# Designing a minibinder against a YHS domain protein

A lone tryptophan stands out in the binding site of the target, a YHS domain protein from Methylobacterium. It belongs to a set of strands bearing valines and charged residues, which share the site with loops and a helical stretch rich in leucine and alanine.

Target sequence, possibly one domain of the protein: MGKIWLTRRGLLSLLPAAAILGPARAETPLGVPSLYAADPLTGLALRGYDAVSYRLGSEPVSGADGHDHVWSGLVWRFSSAANRGAFARAPEVYAPRLGGCDPEGVAAGRLVDADPLVASLYDGRLYLFRDAQRRARATPELLDAAEARWPDLRPAAAIGG

Starting binder, 63 residues: DREAKKRRVRRAFQRVFQRIFYILYRYLRENFGLNDDELNVIYRIFKKFFKKFLKKYLKLVFQ

The predicted pose of the binder on its target:
Amino acid sequence: MGKIWLTRRGLLSLLPAAAILGPARAETPLGVPSLYAADPLTGLALRGYDAVSYRLGSEPVSGADGHDHVWSGLVWRFSSAANRGAFARAPEVYAPRLGGCDPEGVAAGRLVDADPLVASLYDGRLYLFRDAQRRARATPELLDAAEARWPDLRPAAAIGG
Amino acid sequence: DREAKKRRVRRAFQRVFQRIFYILYRYLRENFGLNDDELNVIYRIFKKFFKKFLKKYLKLVFQ
Repeated sequence: MGKIWLTRRGLLSLLPAAAILGPARAETPLGVPSLYAADPLTGLALRGYDAVSYRLGSEPVSGADGHDHVWSGLVWRFSSAANRGAFARAPEVYAPRLGGCDPEGVAAGRLVDADPLVASLYDGRLYLFRDAQRRARATPELLDAAEARWPDLRPAAAIGG
Repeated sequence: DREAKKRRVRRAFQRVFQRIFYILYRYLRENFGLNDDELNVIYRIFKKFFKKFLKKYLKLVFQ
């Protein structure tokens, strides 16, 4: 007998993955959108793009391993410790508005997933859009209408915790 | 080559880690009501252990 059955390398790599992935697949909530443009398998917000970087250049920058922060049910990844720190101090300043959903959808009472590479800054607020056509149609009036509707439309999962 | 294969294995393990942690994270929130600060601590601890495990695994396999 001895300790052979305690060879954990094989059991650990097989057991946690199989057990976790199986139930999660079967129990995935229906109708819950991918908030903050998250990768649904990894839980990386903005599919791993740095949320602070939208304000620092013309395009967002991919985050790097080693600069992560957990917020609002997701892992947010950053390109630097400084950006991670800035986000951690004020996540609501840097996170996209409307739970990262497309504003045209929100204004119409729908939660439409957005593309983290299709973004605009308006009055210091970050918005994501499903596509370039929706971004091009977005007026200040549309964004204001979406903001007014968001509290009533927001899923419970988007409450930051 | 040997170093390129090592990098590919590291990246694959890192992707698997993010998937496993996300499932664990949802489980902890749903069943134990942990907040973001508590989950941040757990994430950092789990990542440290994963990095140590991965370093040992790569050393053994590519020895």

All structures and binding effects described here are computed, not measured.

The binder initially meets the target with two helices. Helix 1 lies against target Leu21, Leu41 to Gly43, Val70 and Gly73, while helix 2 reaches target Asp65, Asp68, Val70, Trp71 and Val75. Each variant is made from the running best, at first the starting binder. Residues belong to the binder unless labelled as the target's.

Variant 1. Q14D and F21W alter helix 1, where Gln14 grazes target Asp65 and Phe21 has no lasting contact. If both are introduced, binding is predicted to improve, and the variant becomes the running best. In a shifted pose, Asp14 forms a salt bridge with target Arg77 despite the like charge of target Asp65 nearby, and Trp21 takes over from Tyr25 against target Val70. Either the charge pair or the larger ring could explain the gain.

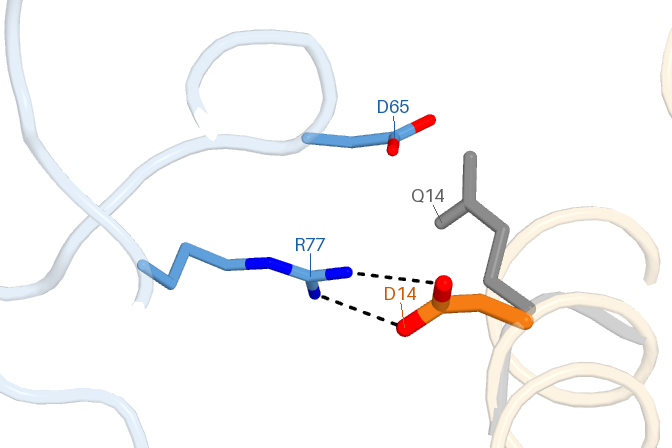
Q14D beside target Asp65 and Arg77, with the old binder laid onto the new pose, the old side chain gray, the new one orange and target residues blue. Dashes in these pictures mark polar contacts in a single prediction; the text counts only contacts that most of the models share.

Variant 2. R26K changes a helix 1 arginine that brushes target Leu30, and V41K a helix 2 valine with no steady partner. Under these mutations, predicted binding is essentially unaffected, and neither is kept. The pose shifts, but neither lysine settles against the target, which probably explains the indifference.

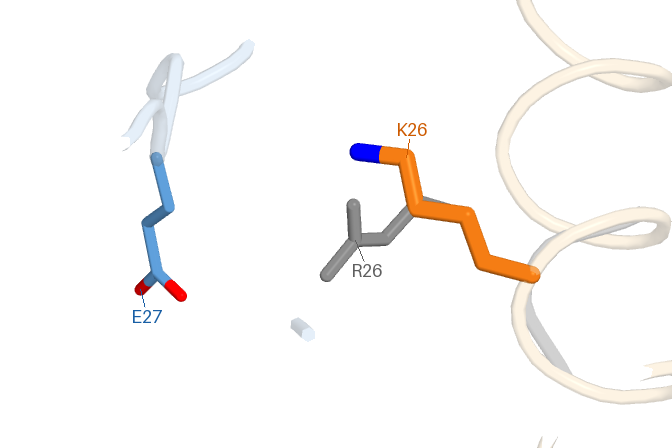
R26K with target Glu27, the old binder laid onto the new pose.

Variant 3. D36Q and N40Q lengthen two side chains in helix 2. Asp36 rests on target Trp71, while Asn40 lies against target Val70 and hydrogen-bonds to its backbone and to target His69. Against the running best, the pair is predicted to make a far poorer binder, and it is dropped. No reliable pose emerges. Hydrogen bonds need precise geometry, so an extra methylene at position 40 may matter, although D36Q could also be responsible.

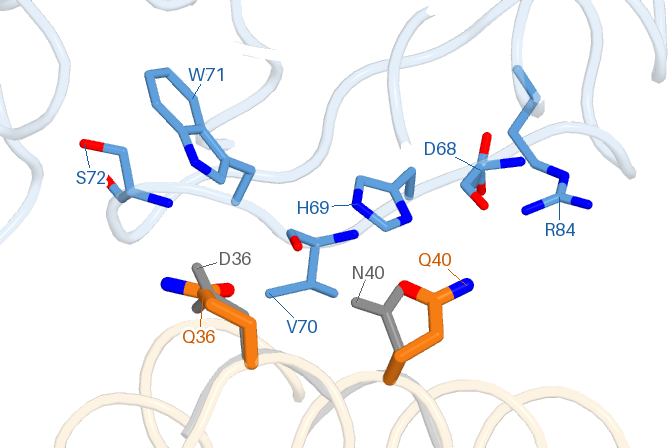
D36Q and N40Q laid onto the earlier design's pose, near target His69, Val70 and Trp71.

Variant 4. D36E extends the aspartate beside target Trp71. Y43V removes a helix 2 tyrosine that hydrogen-bonds to target Asp68 and covers target Val70 and Val75. With both present, the binder's hold is expected to loosen greatly, so the running best stands. The binder cannot be placed with confidence, plausibly because valine has neither the reach nor the hydroxyl of tyrosine, though the two mutations are not separated.

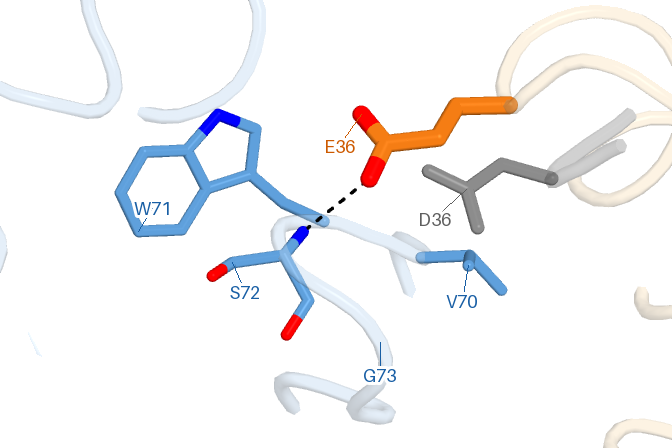
D36E with target Val70, Trp71, Ser72 and Gly73.

Variant 5. R29I replaces a helix 1 arginine that now has no steady contact, and I42A shortens a helix 2 isoleucine that skims target Leu11. If both are introduced, computed binding improves greatly, and both are carried forward. Ile29 finds no partner, but Ala42 sits against target Leu11. Elsewhere, Ile20 gains target Ala19, Ile23 target Gly22, and Leu34 target Leu6. The smaller alanine may let the target's helical stretch come closer, although an indirect effect of Ile29 remains possible.

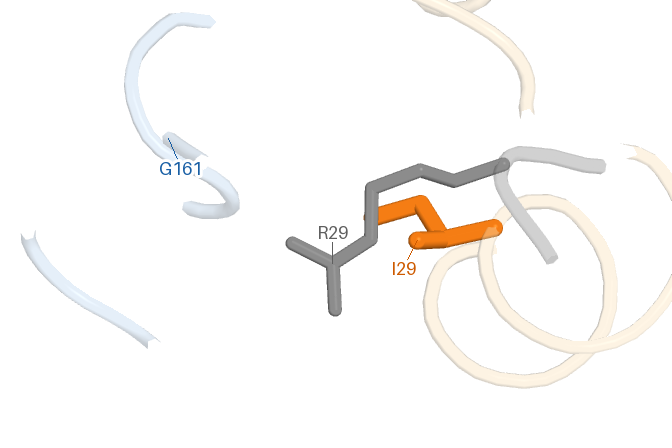
R29I with target Gly161.

Variant 6. Y22V trims the helix 1 ring lying on target Thr42 and Gly43, and A42N makes the residue against target Leu11 polar. Under this pair, modelled binding is about the same, and the running best is retained. Both new residues make only glancing contact, the pose moves, and Arg19 and Ile20 lose their packing. These losses do not explain the level outcome.

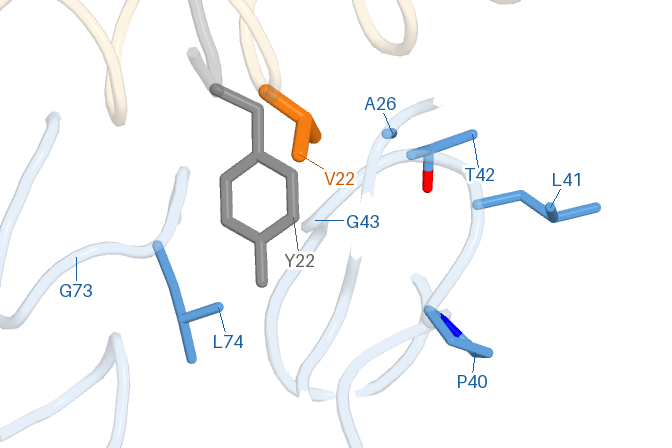
Y22V beside target Leu41, Thr42 and Gly43.

Variant 7. D14I removes the charge paired with target Arg77, and L34I reshapes a loop leucine that touches target Lys3 and Leu6. Against the running best, the result is predicted to be a much poorer binder and is set aside. It has no dependable pose. Loss of the salt bridge is a reasonable suspect, but isoleucine, which branches close to the backbone, might also disturb the loop.

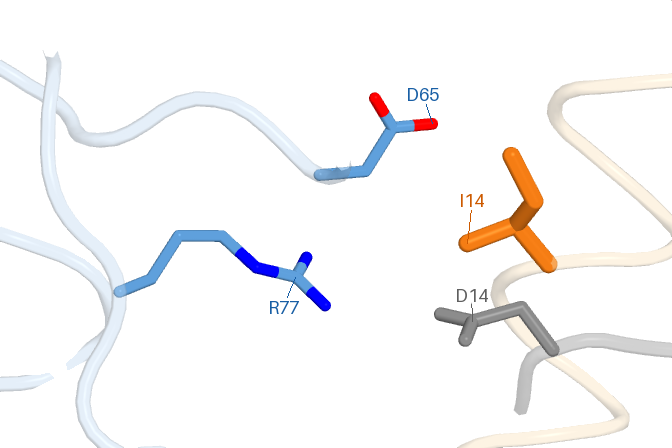
D14I with target Asp65 and Arg77.

Variant 8. Q18N shortens a helix 1 glutamine lying on target Thr42 and Leu44. N40V replaces the amide bonded to target His69 and the backbone of target Val70. With both present, the predicted hold loosens sharply, and neither is kept. No trustworthy structure of the complex results. Valine's side chain cannot hydrogen-bond, and Asn18 may be too short to pack against the target loop.

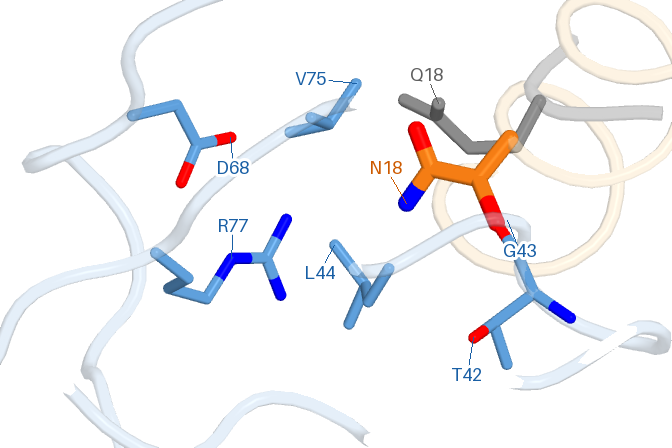
Q18N with target Thr42, Leu44 and Val75.

Variant 9. Q18L makes the residue on target Thr42 and Leu44 nonpolar, and Y22M exchanges the ring on target Thr42 and Gly43 for a flexible chain. If both are introduced, binding is expected to improve greatly, giving a new running best. Leu18 keeps the glutamine's partners and adds target Val75, while Met22 keeps those of the tyrosine. Some contacts go, including the hydrogen bond from Tyr25 to the backbone of target Gly73. Better hydrophobic burial at position 18 is a likely reason, though methionine may share the credit.

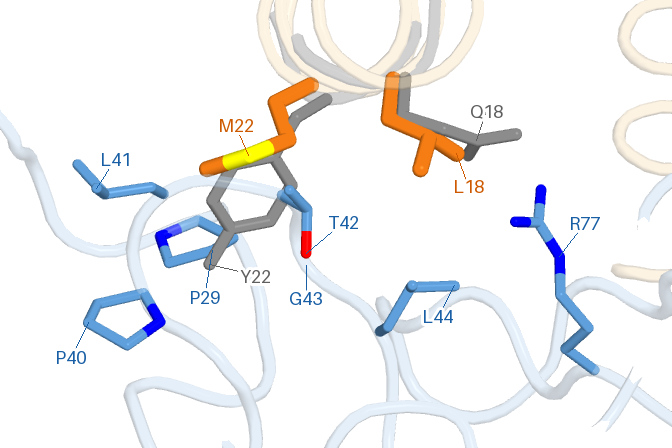
Q18L and Y22M with target Thr42, Gly43, Leu44 and Arg77.

Variant 10. Y25M and Y27F replace helix 1 tyrosines that rest on target Gly73 and Leu14, respectively. Under these mutations, predicted binding is little changed, and they are not adopted. Met25 still meets target Gly73, whereas Phe27 has no steady contact. New packing on target Val70 and Trp71 may offset losses around the target's helical stretch.

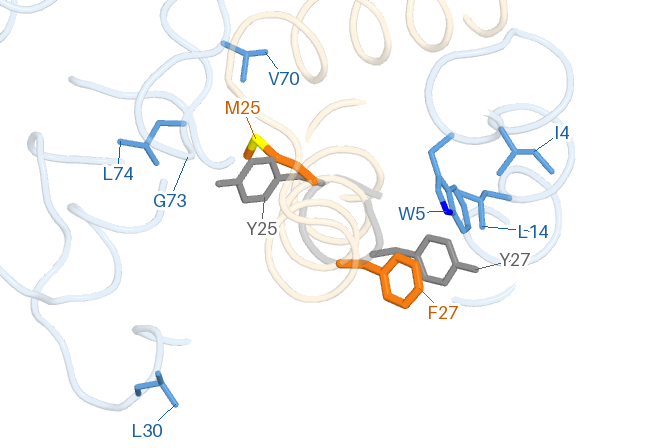
Y25M and Y27F with target Leu14, Val70 and Gly73.

Variant 11. Y25M, at the contact with target Gly73, is now paired with I23P, which replaces a helix 1 isoleucine touching target Ala18, Leu21 and Gly22. Against the running best, the binder is predicted to be about as good, and nothing is carried forward. Met25 keeps its partner, but Pro23 makes no steady contact and neighbouring residues lose packing. Since proline also tends to disrupt helices, the tolerance is surprising. Added contacts with target Val70 and Trp71 may compensate.

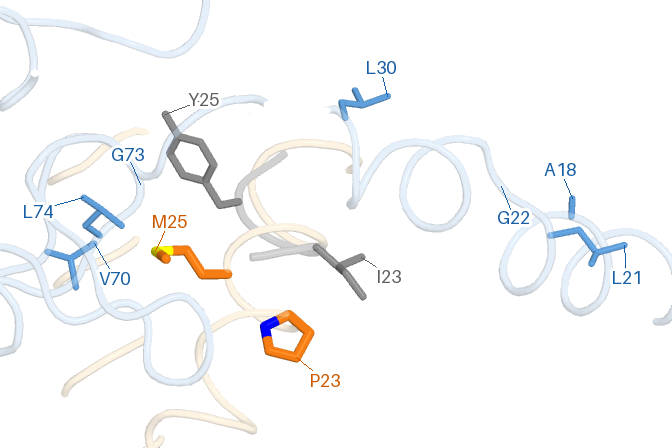
I23P and Y25M with target Ala18, Leu21, Gly22 and Gly73.

Variant 12. R26K and E30K change two helix 1 residues without lasting target contacts. Provided both are present, the computed hold stays about level, and the running best remains. The pose shifts, Lys26 grazes target Gly160 and Gly161, and some packing on the target's helical stretch is lost. Lys30 stays free, so its reversed charge probably has little to act on.

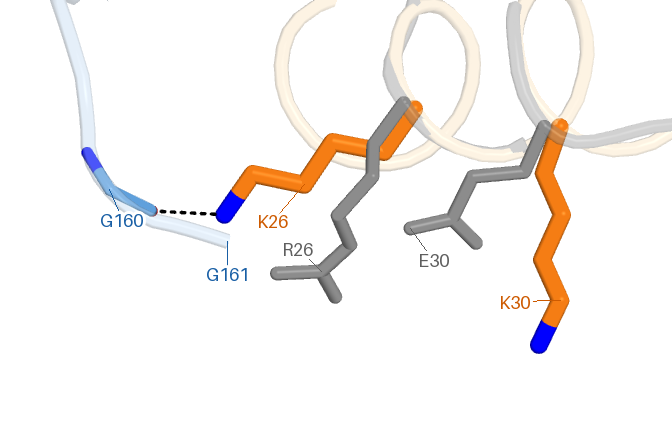
R26K and E30K with target Gly160 and Gly161, the old binder laid onto the new pose.

Variant 13. L18N replaces the leucine against target Thr42, Leu44 and Val75, and F32M a helix 1 phenylalanine with no steady partner. If both are introduced, binding is predicted to weaken severely, and the variant is discarded. Its pose is uncertain. A short polar amide seems ill suited to this largely nonpolar patch, in line with variant 8, although Phe32 might support the binder's own fold.

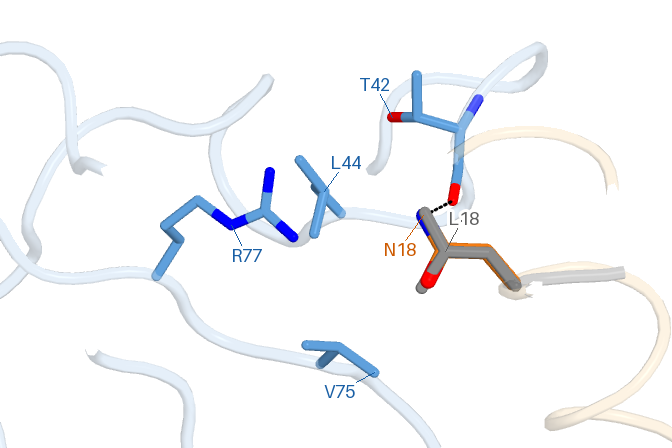
L18N with target Thr42, Leu44, Val75 and Arg77.

Variant 14. L18Q returns that same leucine to glutamine, and N40Q lengthens the asparagine bonded to target His69 and Val70. Under this pair, modelled binding is far worse, and neither is kept. Gln18 retains target Thr42 and Leu44 but misses target Val75. Gln40 keeps the backbone bond to target Val70 but loses the bond to target His69. Either loss could contribute, and renewed contact between Asp36 and target Trp71 apparently cannot make up for them.

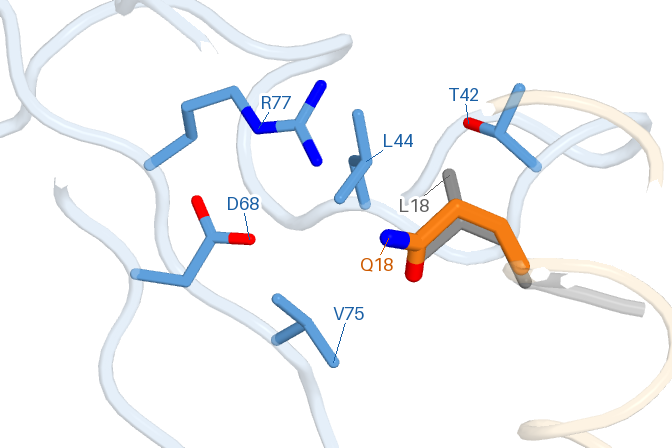
L18Q with target Thr42, Leu44 and Val75.

Variant 15. I20M alters a helix 1 contact with target Ala18 and Ala19, and I45F a helix 2 contact with target Arg8 and Leu12. Against the running best, the pair is predicted to leave binding essentially unchanged, and it is not retained. Met20 only skims target Ala18, while Phe45 keeps both partners and adds target Leu11. Gains and losses along this nonpolar surface may roughly cancel.

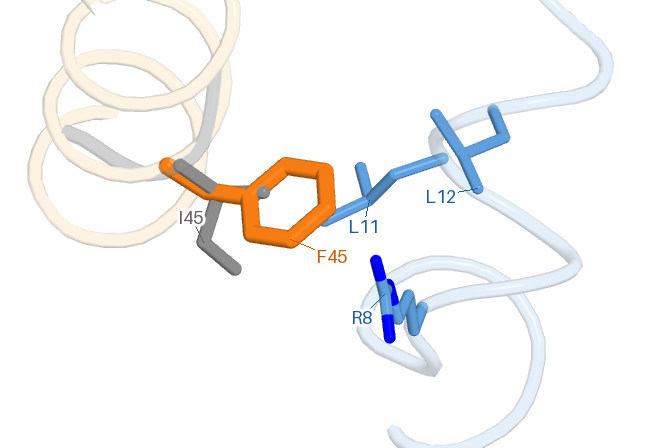
I45F with target Arg8, Leu11 and Leu12.

Variant 16. M22A cuts back the methionine on target Thr42 and Gly43, and N40W puts a bulky ring where asparagine bonds to target His69 and Val70. With both present, the hold is expected to loosen greatly, so the running best stands. Ala22 loses touch with the target loop. Trp40 lies across target Asp68, His69 and Val70 but makes neither hydrogen bond. Bulk may be a poor substitute for those bonds, though the loss at position 22 could also count.

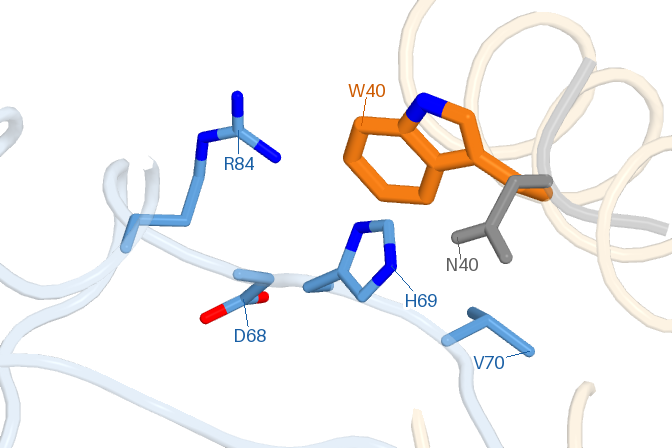
N40W with target Asp68, His69, Val70 and Arg84.

Variant 17. Y43R replaces the tyrosine on target Asp68, Val70 and Val75, and F49W enlarges a helix 2 ring on target Leu12 and Leu15. If both are introduced, predicted binding weakens greatly, and the variant is dropped. Trp49 keeps the same partners. Arg43 still packs and forms a salt bridge with target Asp68, but lies near the positive charge of target Arg77. Leu18 also loses target Val75, and Asn40 its bond to target His69. Repulsion and these disturbed contacts may outweigh the new bridge, although F49W could contribute.

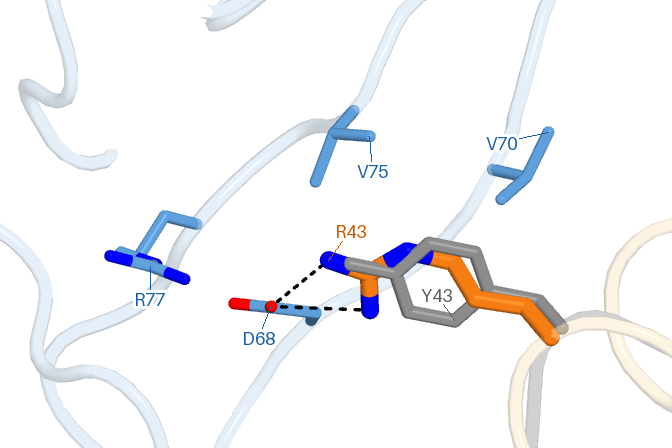
Y43R with target Asp68, Val70, Val75 and Arg77.

The overall best is variant 9, which carries Q14D, Q18L, F21W, Y22M, R29I and I42A. It is predicted to bind far better than the starting binder, and its interface is modelled with confidence.

Final sequence: DREAKKRRVRRAFDRVFLRIWMILYRYLIENFGLNDDELNVAYRIFKKFFKKFLKKYLKLVFQ

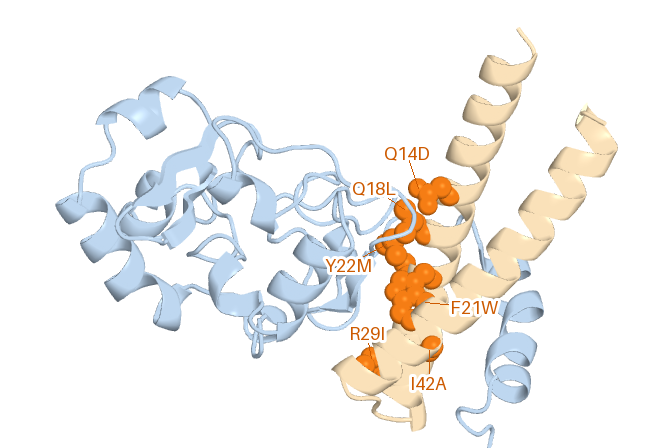
The final complex, with the target pale blue, the binder pale orange and side chains that differ from the start as orange spheres.

The predictions favor a binder that combines nonpolar packing with well-placed polar groups on the target's strands and loops. Because mutations came in pairs, the preference at each position is an inference. Position 18 appears to want leucine, bridging target Thr42, Leu44 and Val75. Position 40 suits asparagine, which bonds to both target His69 and the backbone of target Val70. Position 43 suits tyrosine, which bonds to target Asp68 while covering the neighbouring valines. An aspartate at 14 facing target Arg77, a tryptophan at 21 on target Val70 and a methionine at 22 on target Thr42 and Gly43 complete this face.

Along the target's helical stretch, the favored design offers a broad hydrophobic surface, including Ile20, Ile23, Leu24, Ile45, Phe46, Phe49 and a small Ala42. Several substitutions on this surface are tolerated, as are those tried at 25, 26, 27 and 30. The predictions argue against a polar residue at 18, against removing the charge at 14, against replacing Asn40 even with glutamine, and against a small or positively charged side chain at 43.